# A minibinder against Pyrin domain containing 1

The target was Pyrin domain containing 1 from Metatheria, or possibly a single domain of that protein. Its binding site combined a helical surface with neighbouring loops.

Target sequence: MPGGRDLILTALDNLTEDEFKRFKSKLLTVPLRDGFNRIPRGILHDLDRLDLTDRIISYYLEDYGTELTVQVLLDIGMREEAVRLQQAA

The starting design was a helical minibinder of 87 residues: SEAERLARAREIRARMYELIREALRMRKEGLASEQEVAAFLREVQPGNPDRIFELEAAGRLEELLRVLEEQQRKVVAVLERLKAAAQ

On the target, the site included helical residues I43, D54, R55, S58 and Y59, along with loop residues F36 and L61. Every structure and outcome here is a computed prediction, not a laboratory measurement.

## Helix 1 and the target's I57 and E62

Trial 1 made Y17D in the binder, replacing a tyrosine that rested against the target's I57. Per the model, it probably lowered affinity relative to the starting design. No reliable pose emerged, perhaps because a short, charged aspartate could not replace the ring's nonpolar contact.

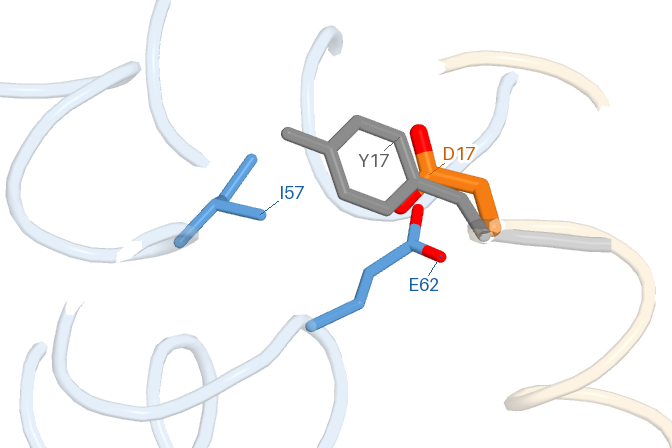
Y17D laid onto the earlier pose, with the old side chain gray, the new one orange and target residues I57 and E62 blue. These views use one predicted model apiece and draw its polar contacts as dashes; some don't hold up in repeat predictions, and the text doesn't count them.

Trial 2, Y17D+R21Y, changed that tyrosine together with an arginine salt-bridged to the target's E62. Predicted affinity decreased relative to the start. The binder could not be placed with confidence, so the new tyrosine evidently did not rescue Y17D.

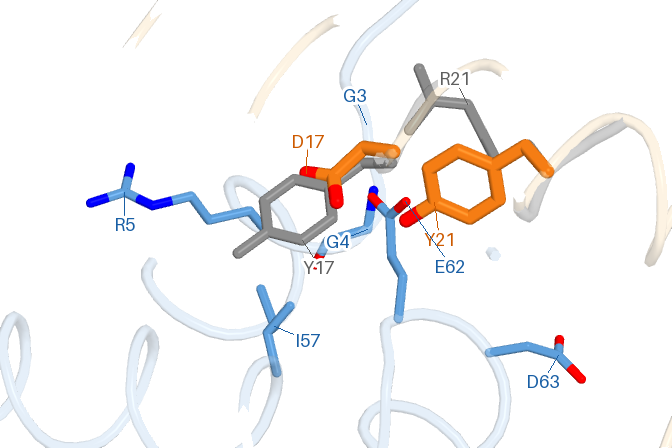
Y17D+R21Y laid onto the earlier pose, near target residues I57, E62 and D63.

## Helix 3 and the target's helical surface

Trial 3, R42S+F53W, replaced an arginine that grazed the target's G35 and a phenylalanine lying across its D54, R55 and S58. With both present, the binder's hold was expected to loosen. The pose was uncertain; tryptophan may have been too bulky, but neither mutation was tested alone.

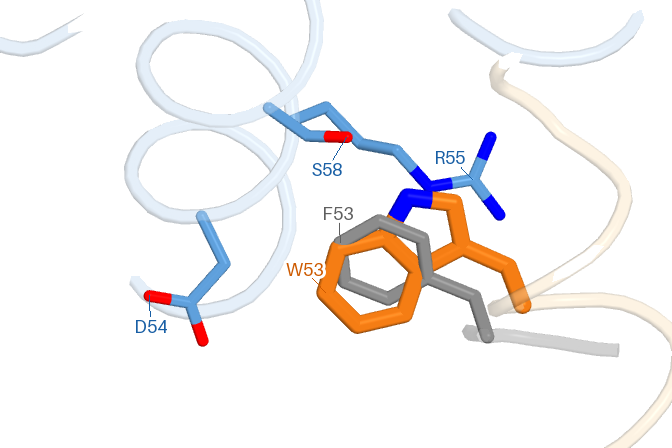
F53W beside target residues D54, R55 and S58.

Trial 4 was P49L+D50S. The proline touched the target's S58 and Y59, with a backbone hydrogen bond to S58. The aspartate contacted the target's I43, salt-bridged its R55 and hydrogen-bonded its Y59. In a word, the prediction was worse. No dependable pose remained, plausibly because serine lacked the aspartate's charge and reach, though leucine may have contributed.

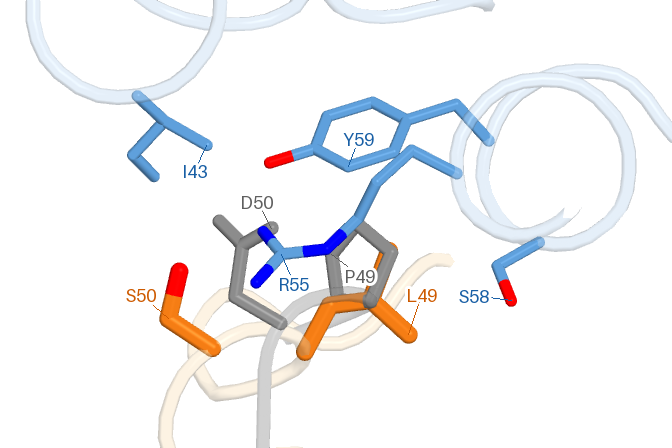
P49L+D50S with target residues I43, R55, S58 and Y59.

Trial 5, Y17D+P49I, changed the tyrosine on the target's I57 and the proline on its S58 and Y59. Per the model, this probably boosted affinity greatly, and it became the best design so far, with both mutations carried forward.

The binder's D17 now touched the target's L61, while I49 lay against the target's S58 and Y59 without the backbone hydrogen bond. The target's D34 gained a contact with binder A38 and a salt bridge with binder R42, and its E62 lost the bridge to binder R21. Since Y17D alone had hurt, P49I likely drove the gain, perhaps by fitting a branched nonpolar side chain against the target's tyrosine ring.

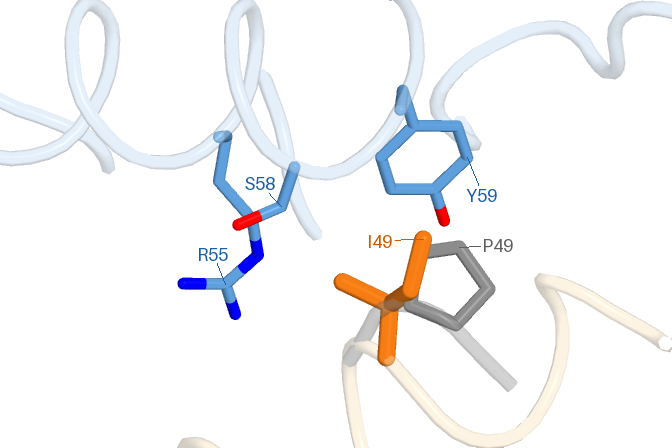
P49I with target residues R55, S58 and Y59.

Trial 6, A38S+F53Y, added hydroxyls to the alanine on the target's D34 and the ring across its D54, R55 and S58. Predicted affinity fell far below that of the best design so far. No convincing pose appeared; either position might have tolerated the added polarity poorly.

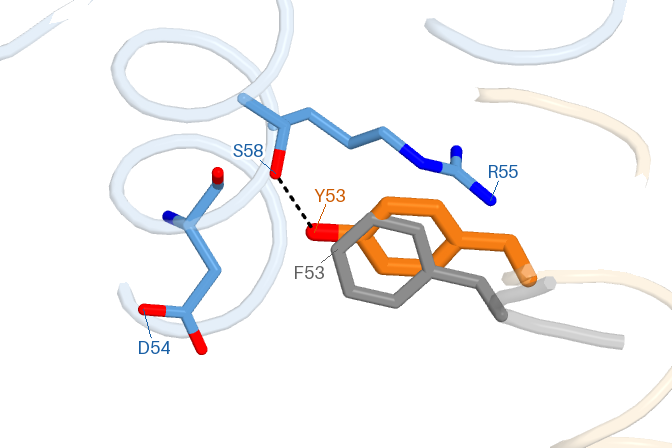
F53Y next to target residues D54, R55 and S58.

Trial 7, I49M+F53E, replaced the same ring and the isoleucine on the target's S58 and Y59. With this pair, the modelled hold loosened sharply. Placement was uncertain. Glutamate removed aromatic surface and may have been repelled by the target's D54, although methionine's share was unknown.

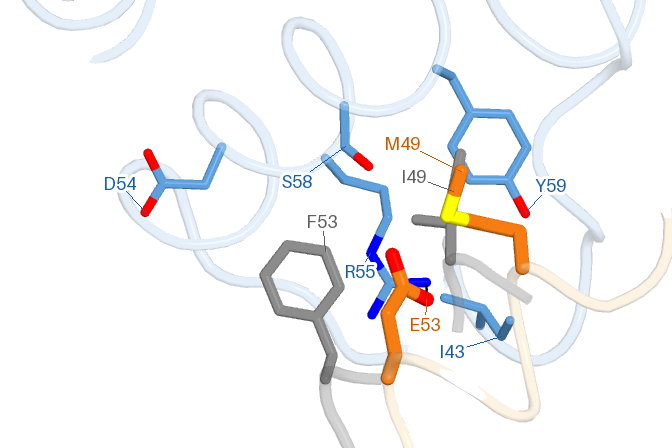
I49M+F53E among target residues D54, R55, S58 and Y59.

Trial 8, I20V+I49S, shortened two isoleucines, the first on the target's L61 and the second on its S58 and Y59. In short, the prediction was much worse. The model found no trustworthy pose, possibly because nonpolar contact was trimmed in two places at once.

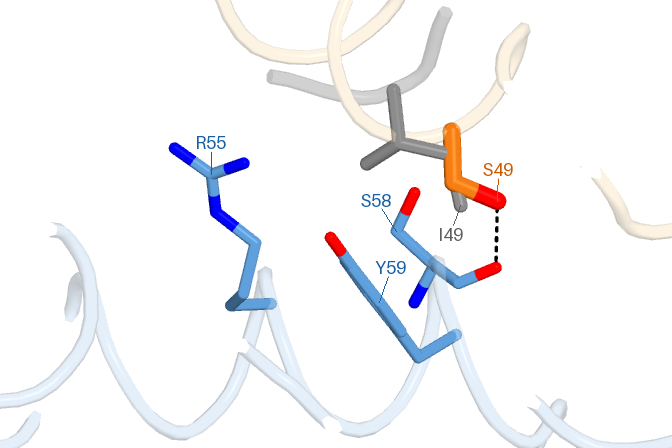
I49S with target residues R55, S58 and Y59.

## Helix 2, its adjoining loop and the target's G35 region

Trial 9, Q45T, changed a binder loop residue with no consistent target partner in the best design so far. Per the model, it probably lowered affinity. Threonine only brushed the target's G35 and N37, and those contacts did not explain the loss.

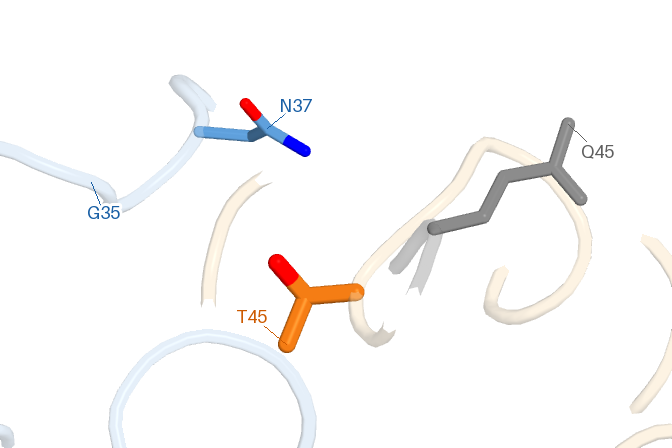
Q45T near target residues G35 and N37.

Trial 10, L41H, replaced a leucine seated against the target's G35 and F36. Computed affinity decreased steeply. Histidine kept both neighbours, and binder R21 even regained its salt bridge to target E62. I suspect the polar ring suited this nonpolar patch poorly: touching the same residues need not mean interacting equally well.

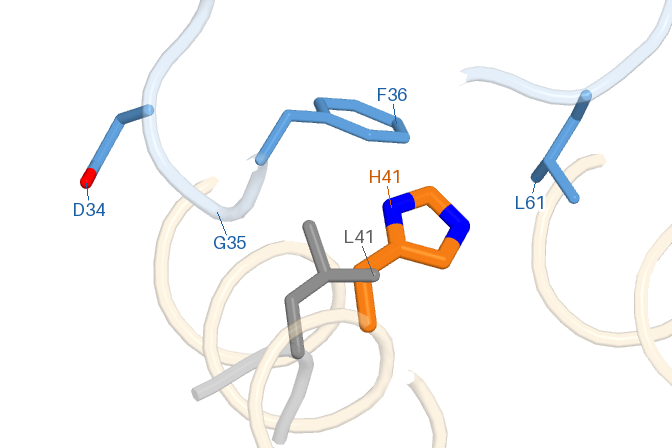
L41H with target residues D34, G35, F36 and L61.

## Helices 1 and 3 around the target's Y59 and L61

Trial 11, D17E+I49M, lengthened the aspartate on the target's L61 and replaced the isoleucine on its S58 and Y59. With both present, the hold was predicted to loosen greatly. The partners stayed the same, leaving no clear explanation, though two more flexible side chains may have cost more to fix in place.

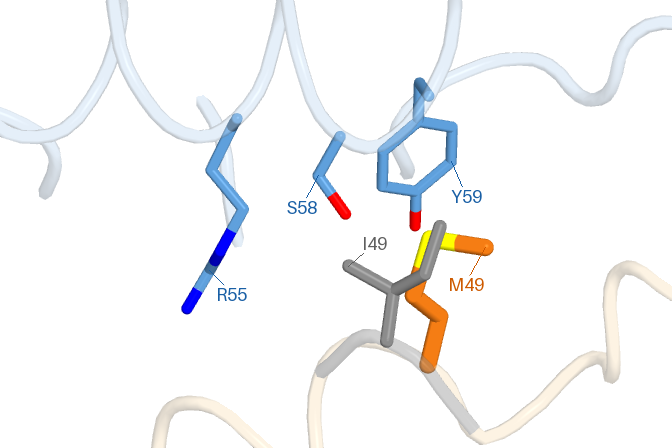
I49M beside target residues R55, S58 and Y59.

Trial 12, D50I, replaced the aspartate that touched the target's I43, salt-bridged its R55 and hydrogen-bonded its Y59. I would sum up the prediction as far worse. No reliable pose survived. Isoleucine can make neither polar interaction, which suggested that the carboxylate mattered here.

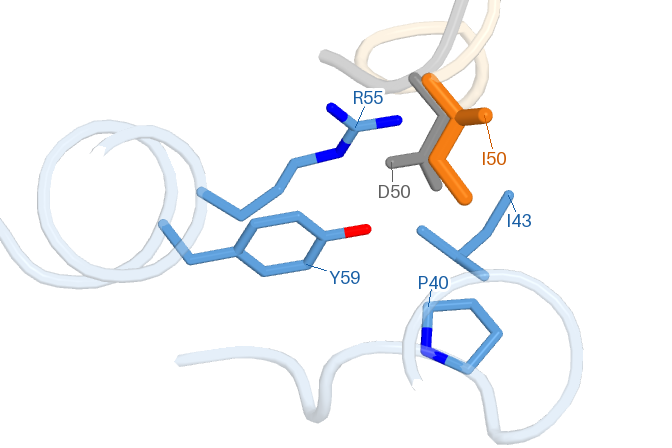
D50I laid onto the earlier pose, with target residues P40, I43, R55 and Y59.

Trial 13, I49V+F53W, shrank the isoleucine on the target's S58 and Y59 and enlarged the ring on its D54, R55 and S58. Per the model, affinity probably dropped a long way. The pose was unresolved, as with the earlier tryptophan variant, which hinted at crowding without isolating it.

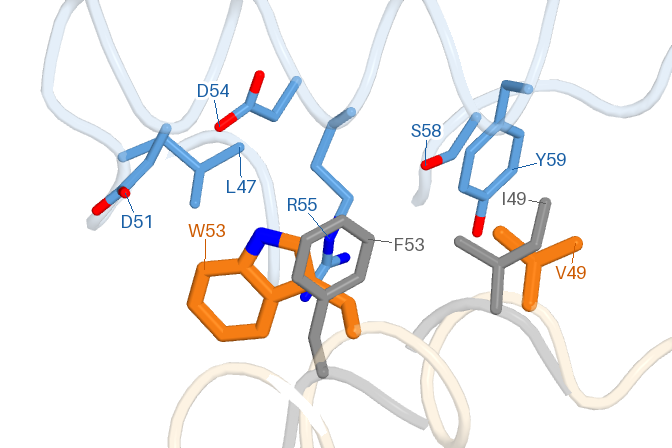
I49V+F53W among target residues D54, R55, S58 and Y59.

Trial 14, R21F+P46A, changed an arginine that skimmed the target's L61 and a loop proline with no lasting target contact. Predicted affinity decreased sharply. The binder had no dependable placement, which such sparse contacts did not explain; the proline may have helped shape its loop.

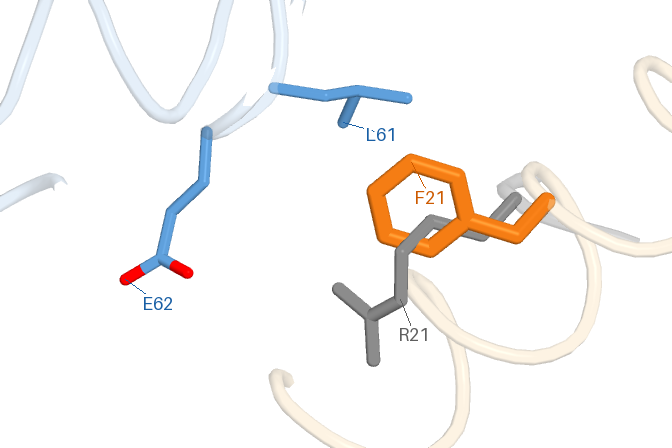
R21F near target residues L61 and E62.

Trial 15, L24M+I49V, replaced a leucine then resting on the target's F36 and the isoleucine on its S58 and Y59. With these mutations, the hold was expected to loosen. Methionine still met the target's F36, while valine kept its Y59 but lost S58. Valine may have been too small, though methionine could also have contributed.

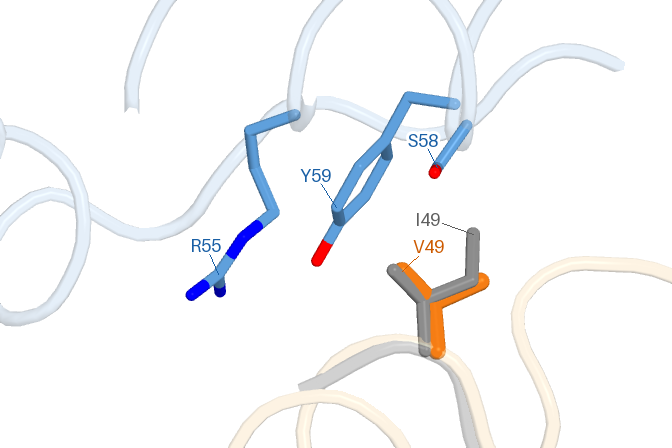
I49V with target residues R55, S58 and Y59.

Trial 16 made F53Y alone, at the ring across the target's D54, R55 and S58. Put briefly, the prediction was much worse. One added hydroxyl left the pose uncertain, perhaps through crowding or burial without a partner, and could have sufficed for the loss in trial 6.

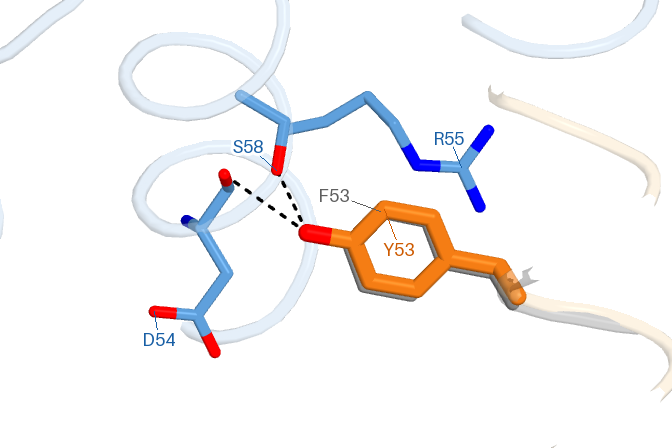
F53Y with target residues D54, R55 and S58.

Trial 17, I20R, replaced the isoleucine against the target's L61. Per the model, it probably boosted affinity, and it was kept as the best design so far. Arginine still touched L61 and added hydrogen bonds to the target's backbone at S58 and Y59. Its long stem likely preserved the packing while its charged tip reached backbone carbonyls.

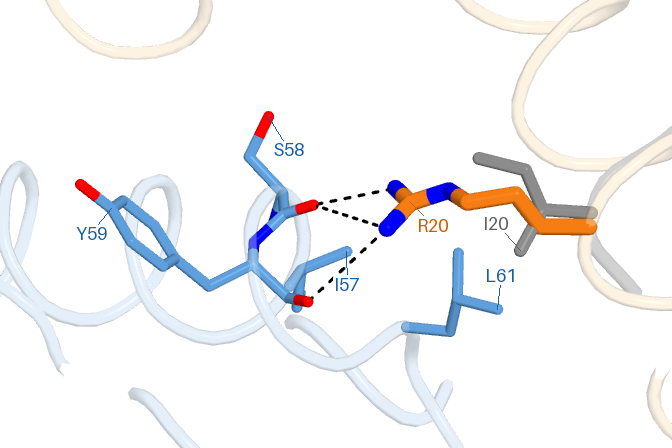
I20R with target residues I57, S58, Y59 and L61.

## The whole interface

The overall best design carried Y17D+I20R+P49I and was predicted to bind far better than the start.

Final sequence: SEAERLARAREIRARMDELRREALRMRKEGLASEQEVAAFLREVQPGNIDRIFELEAAGRLEELLRVLEEQQRKVVAVLERLKAAAQ

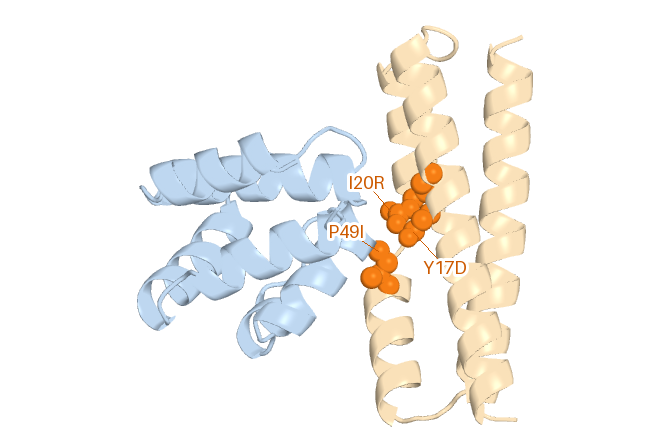
The final complex, with the target pale blue, the binder pale orange and the side chains changed by Y17D+I20R+P49I as orange spheres.

Against the target's helical surface, the predictions favored three residues on the binder's helix 3: a branched, nonpolar isoleucine at 49 on S58 and Y59, an aspartate at 50 pairing with R55 and Y59, and a plain phenyl ring at 53 across D54, R55 and S58. From helix 1, they favored an arginine at 20 that could reach the target's backbone.

At the target's G35 and F36, leucine was preferred to histidine at binder position 41. Binder L24 also covered that phenylalanine, and binder A38 and R42 engaged the target's D34, though none of these three was tested alone. Glutamine beat threonine at binder position 45 and ended with a backbone hydrogen bond to the target's N37. The binder's D17 was carried along without any evidence of a benefit of its own.

The predictions argued against removing the binder's carboxylate at 50 or adding polarity at 41 or 53. On the weaker evidence of paired mutations, they also disfavored tryptophan at 53 and smaller or more flexible side chains at 49.